Researcher: This site on GNAT10, a chloroplast acetyltransferase from Arabidopsis thaliana, asks a binder to cover oily, phenylalanine-rich helices while accommodating charged and polar groups nearby. The starting design is an 86-residue minibinder.

Target: CASTESLTSLTQNNAAEIELKYLVSQHGWDVRRLNRDDEDEIRRVSLVQAEAFHIPLALFDDFFFMFFQAEVLSALLYKLKNSPPDRYACLVAEQTSETETLSSSSVVGVVDVTAQTESSVLRYFPGVEEYLYVSGLAVSKSQRRKKMASTLLKACDVLCYLWGFKLLALRAYEDDAAARNLYSNAGYSVVETDPLWTSTWIGRKRRVLMSKRFS

Starting binder: DPEARELAWEALELMQEGEFEEALEILDEAIKINPENAKAYLRKGLVLALMGRHDEAVRAFERAVEVAPTDPLAKLALEIAKEALE

The two are predicted to dock like this:
Amino acid sequence: CASTESLTSLTQNNAAEIELKYLVSQHGWDVRRLNRDDEDEIRRVSLVQAEAFHIPLALFDDFFFMFFQAEVLSALLYKLKNSPPDRYACLVAEQTSETETLSSSSVVGVVDVTAQTESSVLRYFPGVEEYLYVSGLAVSKSQRRKKMASTLLKACDVLCYLWGFKLLALRAYEDDAAARNLYSNAGYSVVETDPLWTSTWIGRKRRVLMSKRFS
Amino acid sequence: DPEARELAWEALELMQEGEFEEALEILDEAIKINPENAKAYLRKGLVLALMGRHDEAVRAFERAVEVAPTDPLAKLALEIAKEALE
């Protein structure tokens, strides 16, 4: 019957379509995986990643910013080439369009999701052998940033479920109340604060490990 | 060298998150493992320039030119860093 054929089609497309389909659509934002075959999109994503960097752009020479963007692009290409598709994703956000078009020029937010096995995290979660690490959350200043960021984080939840992970983890600066509130509202809880006494932390901001568990 | 490659990866991640002091420490360790690694000196110079530490950036770029004298990026980076000092 027609419904059986429709279900079969959706099932067969699931793995192939995850890379290009919207994982979450809410609050005027659509989130999907970066299209690794779209060179223009990859370059646009690297620019969003570089611009989200919290050192003011006015302090950069144009040359050194371009050099930095080239390093960010190189890192993105490395991850795309060297990671299995179910252990790394770059998620991209774009405004919901009345006409459904996918365009690299419309990407205004990004986040990385990477499968990890670091003991610095796993020691707090007995029985968990690996987790998804959320990093590089970057949203354009000219957009509705809180709703975009929360939609990106919900897409991380969807990937966590689809890939069969039970734990999401991230780090936020201890004194960044806006970021901590964002993650807390997304269901993350503080696990541990970085130690005060290490030489790498003397005179520098401390970070907190935050996590979200799934049953 | 697997150790130097892993350290370069860590430094890139730290640079992307704005953790410049930590990136410098990792890059110094990578240089200790392979003092002929022009890319590590280039990245160190970049981090220092982004922090506004231009005299130190010049010294790092000079080392990059020393180990890779024909690298046009190293030469250009050095020239621009010197102009920022002046």

Modeller: All structures and binding outcomes here are computed predictions, with nothing measured.

Researcher: Binder Gln16, in helix 1, rests against target Val72. How does predicted affinity change with Gln16→Met?

Modeller: It holds about steady, so the starting sequence remains the working design. Methionine keeps that contact and reaches target Phe53, but the extra nonpolar contact apparently adds little.

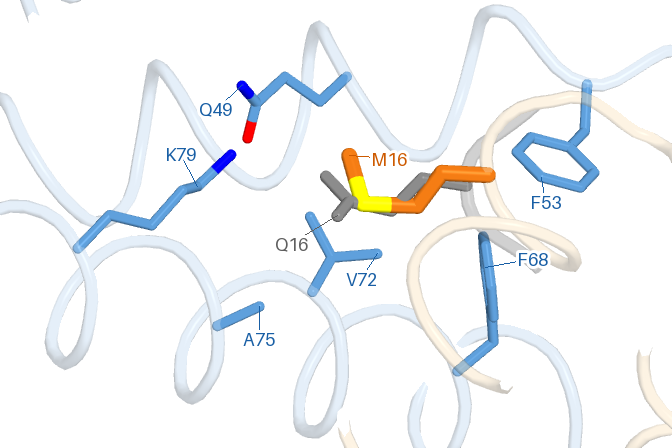
Gln16→Met near target Phe53 and Val72, with the old side chain gray, the new one orange and target residues blue. Here and below, any dashes link polar atoms that lie close in one sampled model; the text goes by what most predictions agree on, which may be fewer bonds.

Researcher: Binder Ala8 has no stable target contact. Does Ala8→Tyr, with Gln16→Ser beside target Val72, make a stronger partner?

Modeller: No, a roughly equivalent one is predicted, and neither mutation is kept. Tyrosine finds no stable contact either, while serine still meets Val72. Binder Glu25 gains a salt bridge to target Arg204, without evident net benefit.

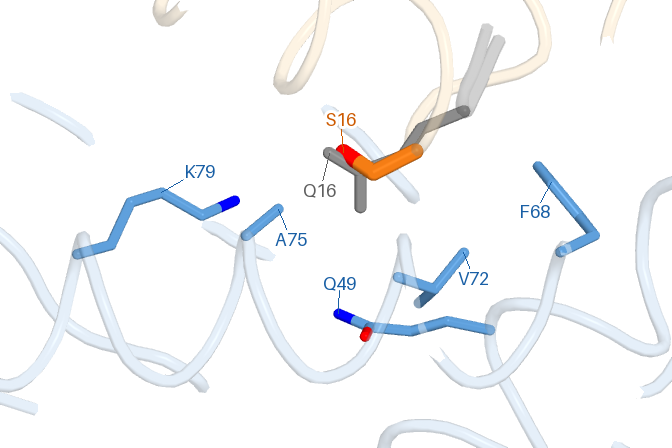
Gln16→Ser near target Val72 and Ala75.

Researcher: Binder Leu46, in helix 3, nestles among target Phe64, Phe67 and Phe68. Does binding rise with Leu46→Met plus Gln16→Ser, beside target Val72?

Modeller: No, predicted binding falls sharply, and both are dropped. No reliable bound arrangement emerges, so there are no contacts to interpret. Since serine is tolerated in the previous round, suspicion falls on the flexible methionine, which may fit the aromatic cluster poorly.

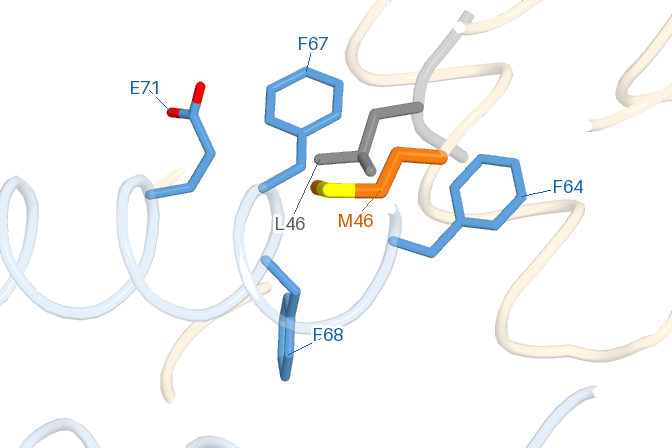
Leu46→Met among target Phe64, Phe67 and Phe68.

Researcher: Binder Glu17, in helix 1, forms a salt bridge with target Arg207. True or false: Glu17→Met, again with Gln16→Ser, weakens binding.

Modeller: False, predicted binding strengthens slightly, and both enter the working design. Serine stays against target Val72, methionine grazes target Phe53 and Ser135, and binder Leu12 gains target Ala75. Helix 1 may settle better, though neither mutation can take sole credit.

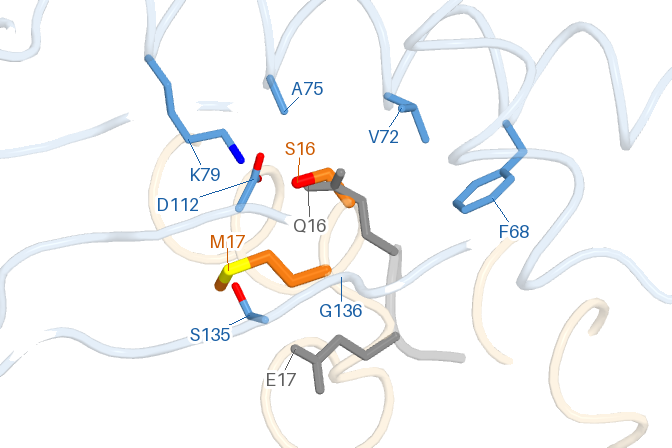
Gln16→Ser and Glu17→Met near target Val72 and Ser135.

Researcher: What happens to predicted affinity when Met17→Arg replaces that lightly touching methionine?

Modeller: It rises, and Arg17 is carried forward. Arginine lies more firmly against target Ser135. Its polar, positive tip plausibly suits a region containing target Asp112, although no salt bridge is modelled.

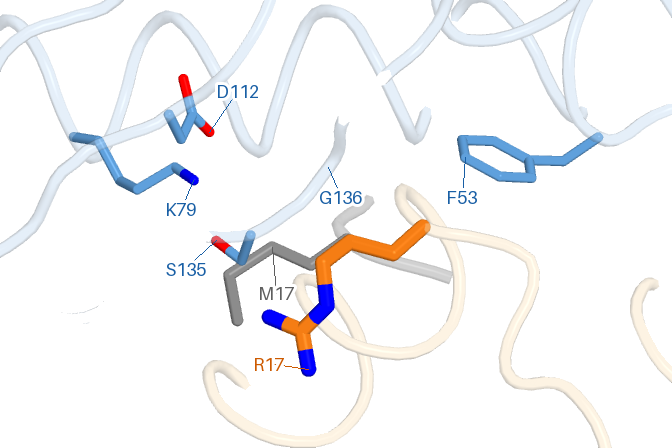
Met17→Arg near target Asp112 and Ser135.

Researcher: In helix 1, binder Met15 contacts target Glu71, while Arg17 meets target Ser135. Do Met15→Phe and Arg17→Glu give the target a stronger partner?

Modeller: No, a much weaker one is predicted, so the working design stands. Phenylalanine contacts target Phe68 instead of Glu71, and glutamate hydrogen-bonds to Ser135. The rigid ring may be awkward here, or the charge reversal costly; this round cannot separate them.

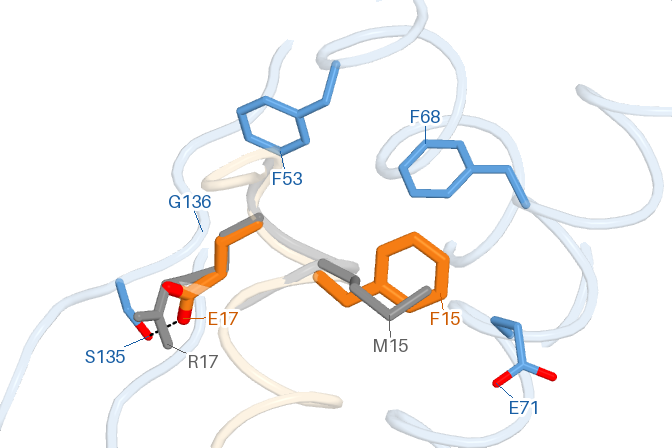
Met15→Phe and Arg17→Glu near target Phe68, Glu71 and Ser135.

Researcher: Binder Ser16 and Arg17 touch target Val72 and Ser135, respectively. Determine whether binding rises after Ser16→Asn with Arg17→Glu.

Modeller: No, computed binding falls steeply, and neither stays. Asparagine only brushes target Gln49, Phe53 and Val72, while glutamate again hydrogen-bonds to Ser135. Glutamine and methionine are tolerated at position 16, so any penalty from asparagine probably reflects its shape or amide placement more than its size.

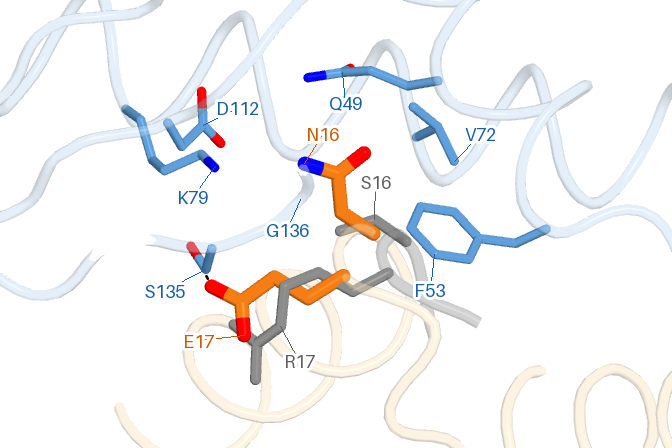
Ser16→Asn and Arg17→Glu near target Gln49, Val72 and Ser135.

Researcher: Binder Glu25, in helix 2, pairs with target Arg204. True or false: Glu25→Ala, with Arg17→Glu beside target Ser135, weakens binding.

Modeller: False, predicted binding barely shifts, and the pair is not kept. Alanine loses the salt bridge. Glu17 hydrogen-bonds to Ser135 and contacts target Gly136, but approaches the similarly negative target Asp112. Binder Glu19 gains a hydrogen bond to target Tyr173, so gains and losses may cancel.

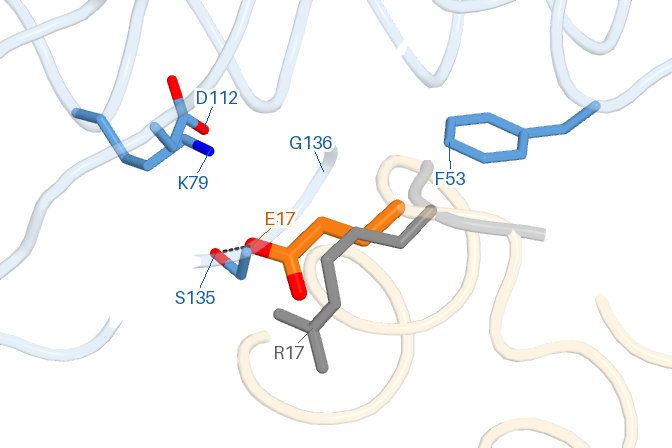
Arg17→Glu near target Asp112, Ser135 and Gly136.

Researcher: Describe the change in predicted affinity from Leu46→Ile, within the target's phenylalanine cluster, together with Arg17→Glu at target Ser135.

Modeller: It drops greatly, and both are discarded. Isoleucine touches the same phenylalanines, while glutamate hydrogen-bonds to Ser135 near target Asp112, so the contacts alone do not explain the loss. With Glu17 tolerated in the previous round, isoleucine's branching near the backbone is the likelier problem.

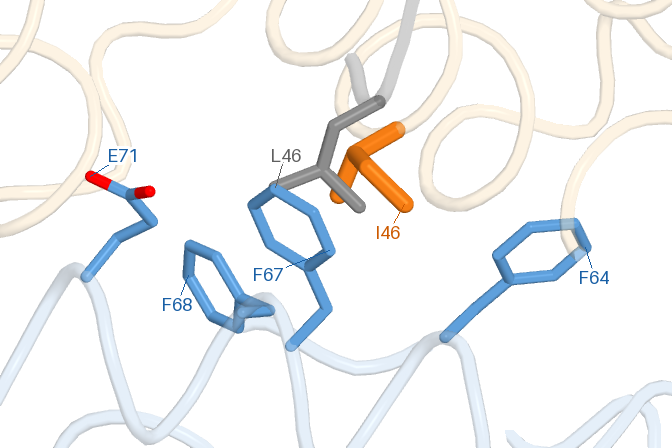
Leu46→Ile among target Phe64, Phe67 and Phe68.

Researcher: Binder Glu13, in helix 1, only skims target Lys79. Does Glu13→Met, with Arg17→Glu at target Ser135, make a stronger partner?

Modeller: No, the predicted partner is about equivalent, leaving the working design unchanged. Methionine lies against target Ala75 and Lys79, while glutamate just grazes target Phe53 and Ser135. Better nonpolar contact may offset the loss of arginine.

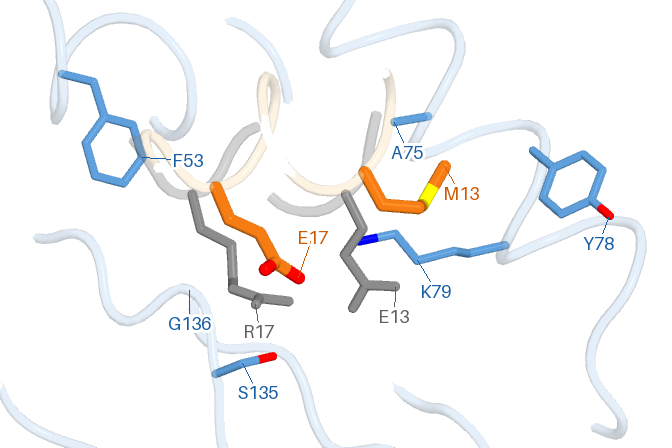
Glu13→Met and Arg17→Glu near target Ala75, Lys79 and Ser135.

Researcher: Starting from those same contacts, with target Lys79 and Ser135, does binding rise after Glu13→Leu and Arg17→Glu?

Modeller: Yes, predicted binding rises slightly, and both join the working design. Leucine covers target Ala75, Tyr78 and Lys79, whose methyl group, ring and carbon chain offer nonpolar surface. Glutamate hydrogen-bonds to Ser135 despite nearby target Asp112. Leucine probably supplies the advantage, since the otherwise identical methionine design misses Tyr78 and brings no gain.

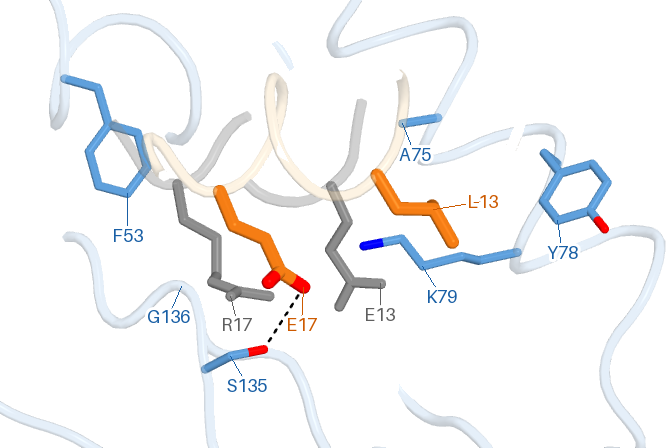
Glu13→Leu and Arg17→Glu near target Ala75, Tyr78, Lys79 and Ser135.

Researcher: Binder Leu85, in helix 5, makes no lasting target contact. True or false: Leu85→Lys weakens binding.

Modeller: False, modelled binding hardly moves, and leucine stays. Lysine also lacks a stable partner, suggesting that this position lies outside the interface.

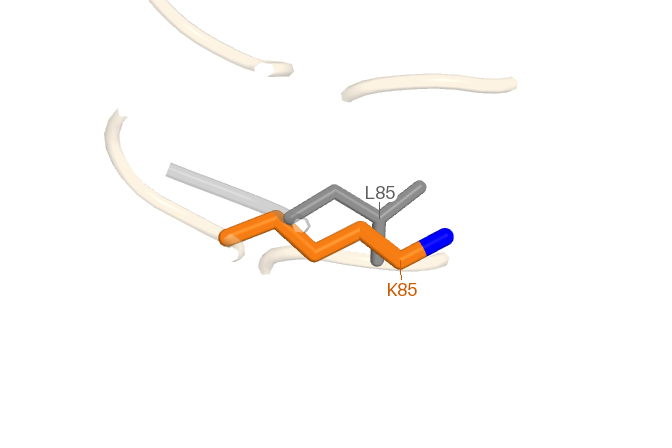
Leu85→Lys, with no target residue close enough to draw.

Researcher: Binder Leu13 covers target Ala75, Tyr78 and Lys79, and binder Glu22, in helix 2, forms a salt bridge with target Arg207. How does predicted affinity respond to Leu13→Glu with Glu22→Leu?

Modeller: It stays about level, and neither is adopted. Glu13 scarcely reaches Lys79, and Leu22 only brushes target Arg204 and Arg207. Binder Trp9 picks up target Ala75 and Lys79, perhaps compensating for the missing leucine.

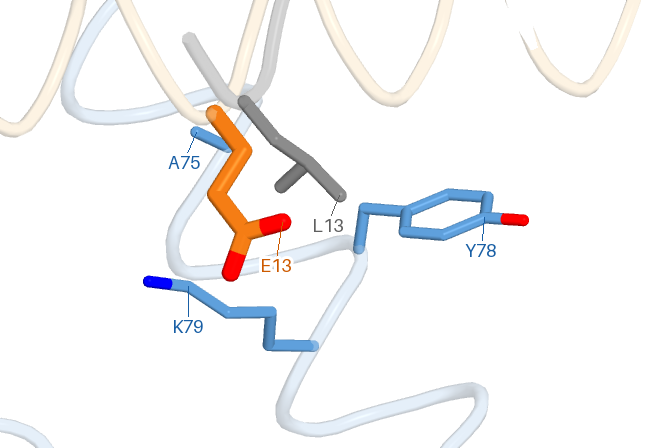
Leu13→Glu near target Ala75, Tyr78 and Lys79.

Researcher: Does Leu13→Glu at that same patch make a stronger partner when combined with Glu25→Trp, which replaces the glutamate paired with target Arg204?

Modeller: No, a slightly weaker one is predicted, and both are rejected. Neither new side chain holds a target contact, and binder Glu17 loses its hydrogen bond to target Ser135. Any of these losses could contribute.

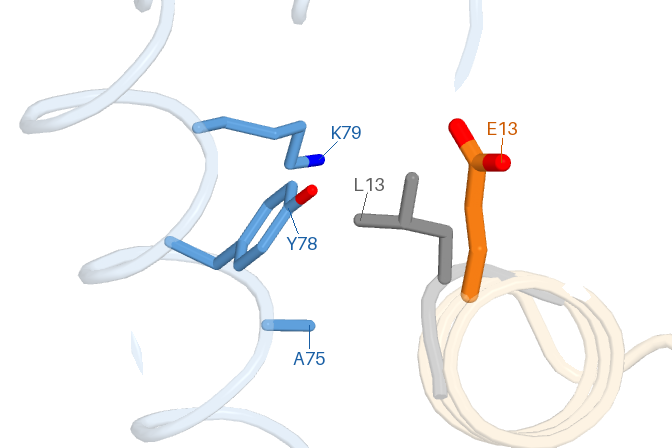
Leu13→Glu beside target Ala75, Tyr78 and Lys79.

Researcher: Which design is best overall?

Modeller: The working design carrying Glu13→Leu and Gln16→Ser, with position 17 back at its original glutamate. Its predicted binding is far better than the starting design's, with moderate confidence in the interface.

Final binder: DPEARELAWEALLLMSEGEFEEALEILDEAIKINPENAKAYLRKGLVLALMGRHDEAVRAFERAVEVAPTDPLAKLALEIAKEALE

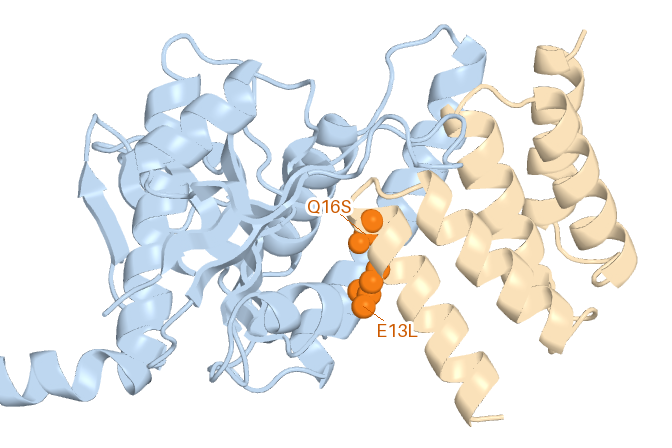
The final complex, with the target pale blue, the binder pale orange and side chains that differ from the start as orange spheres.

Researcher: What does this target want from a binder?

Modeller: The predictions favor a nonpolar face over the target's phenylalanines, supplied by binder Phe20, Leu46, Leu50, Leu73 and Ile80, among others. Of these, only position 46 is varied, and leucine appears preferred. Along binder helix 1, they favor Leu13 beside Trp9 and Leu12, and a small serine at 16, though these preferences come from paired mutations.

At the polar edge, arginine beats methionine at binder position 17, and glutamate serves alongside Leu13. The favored design also pairs binder Arg43 with target Glu71, and binder Glu19, Glu22 and Glu25 with the target's Arg207 or Arg204, although the Glu22 and Glu25 bridges each look dispensable in some combinations.

The predictions argue against methionine or isoleucine at binder position 46, phenylalanine at 15 and asparagine at 16. Each accompanies a large predicted loss, though always with a second mutation.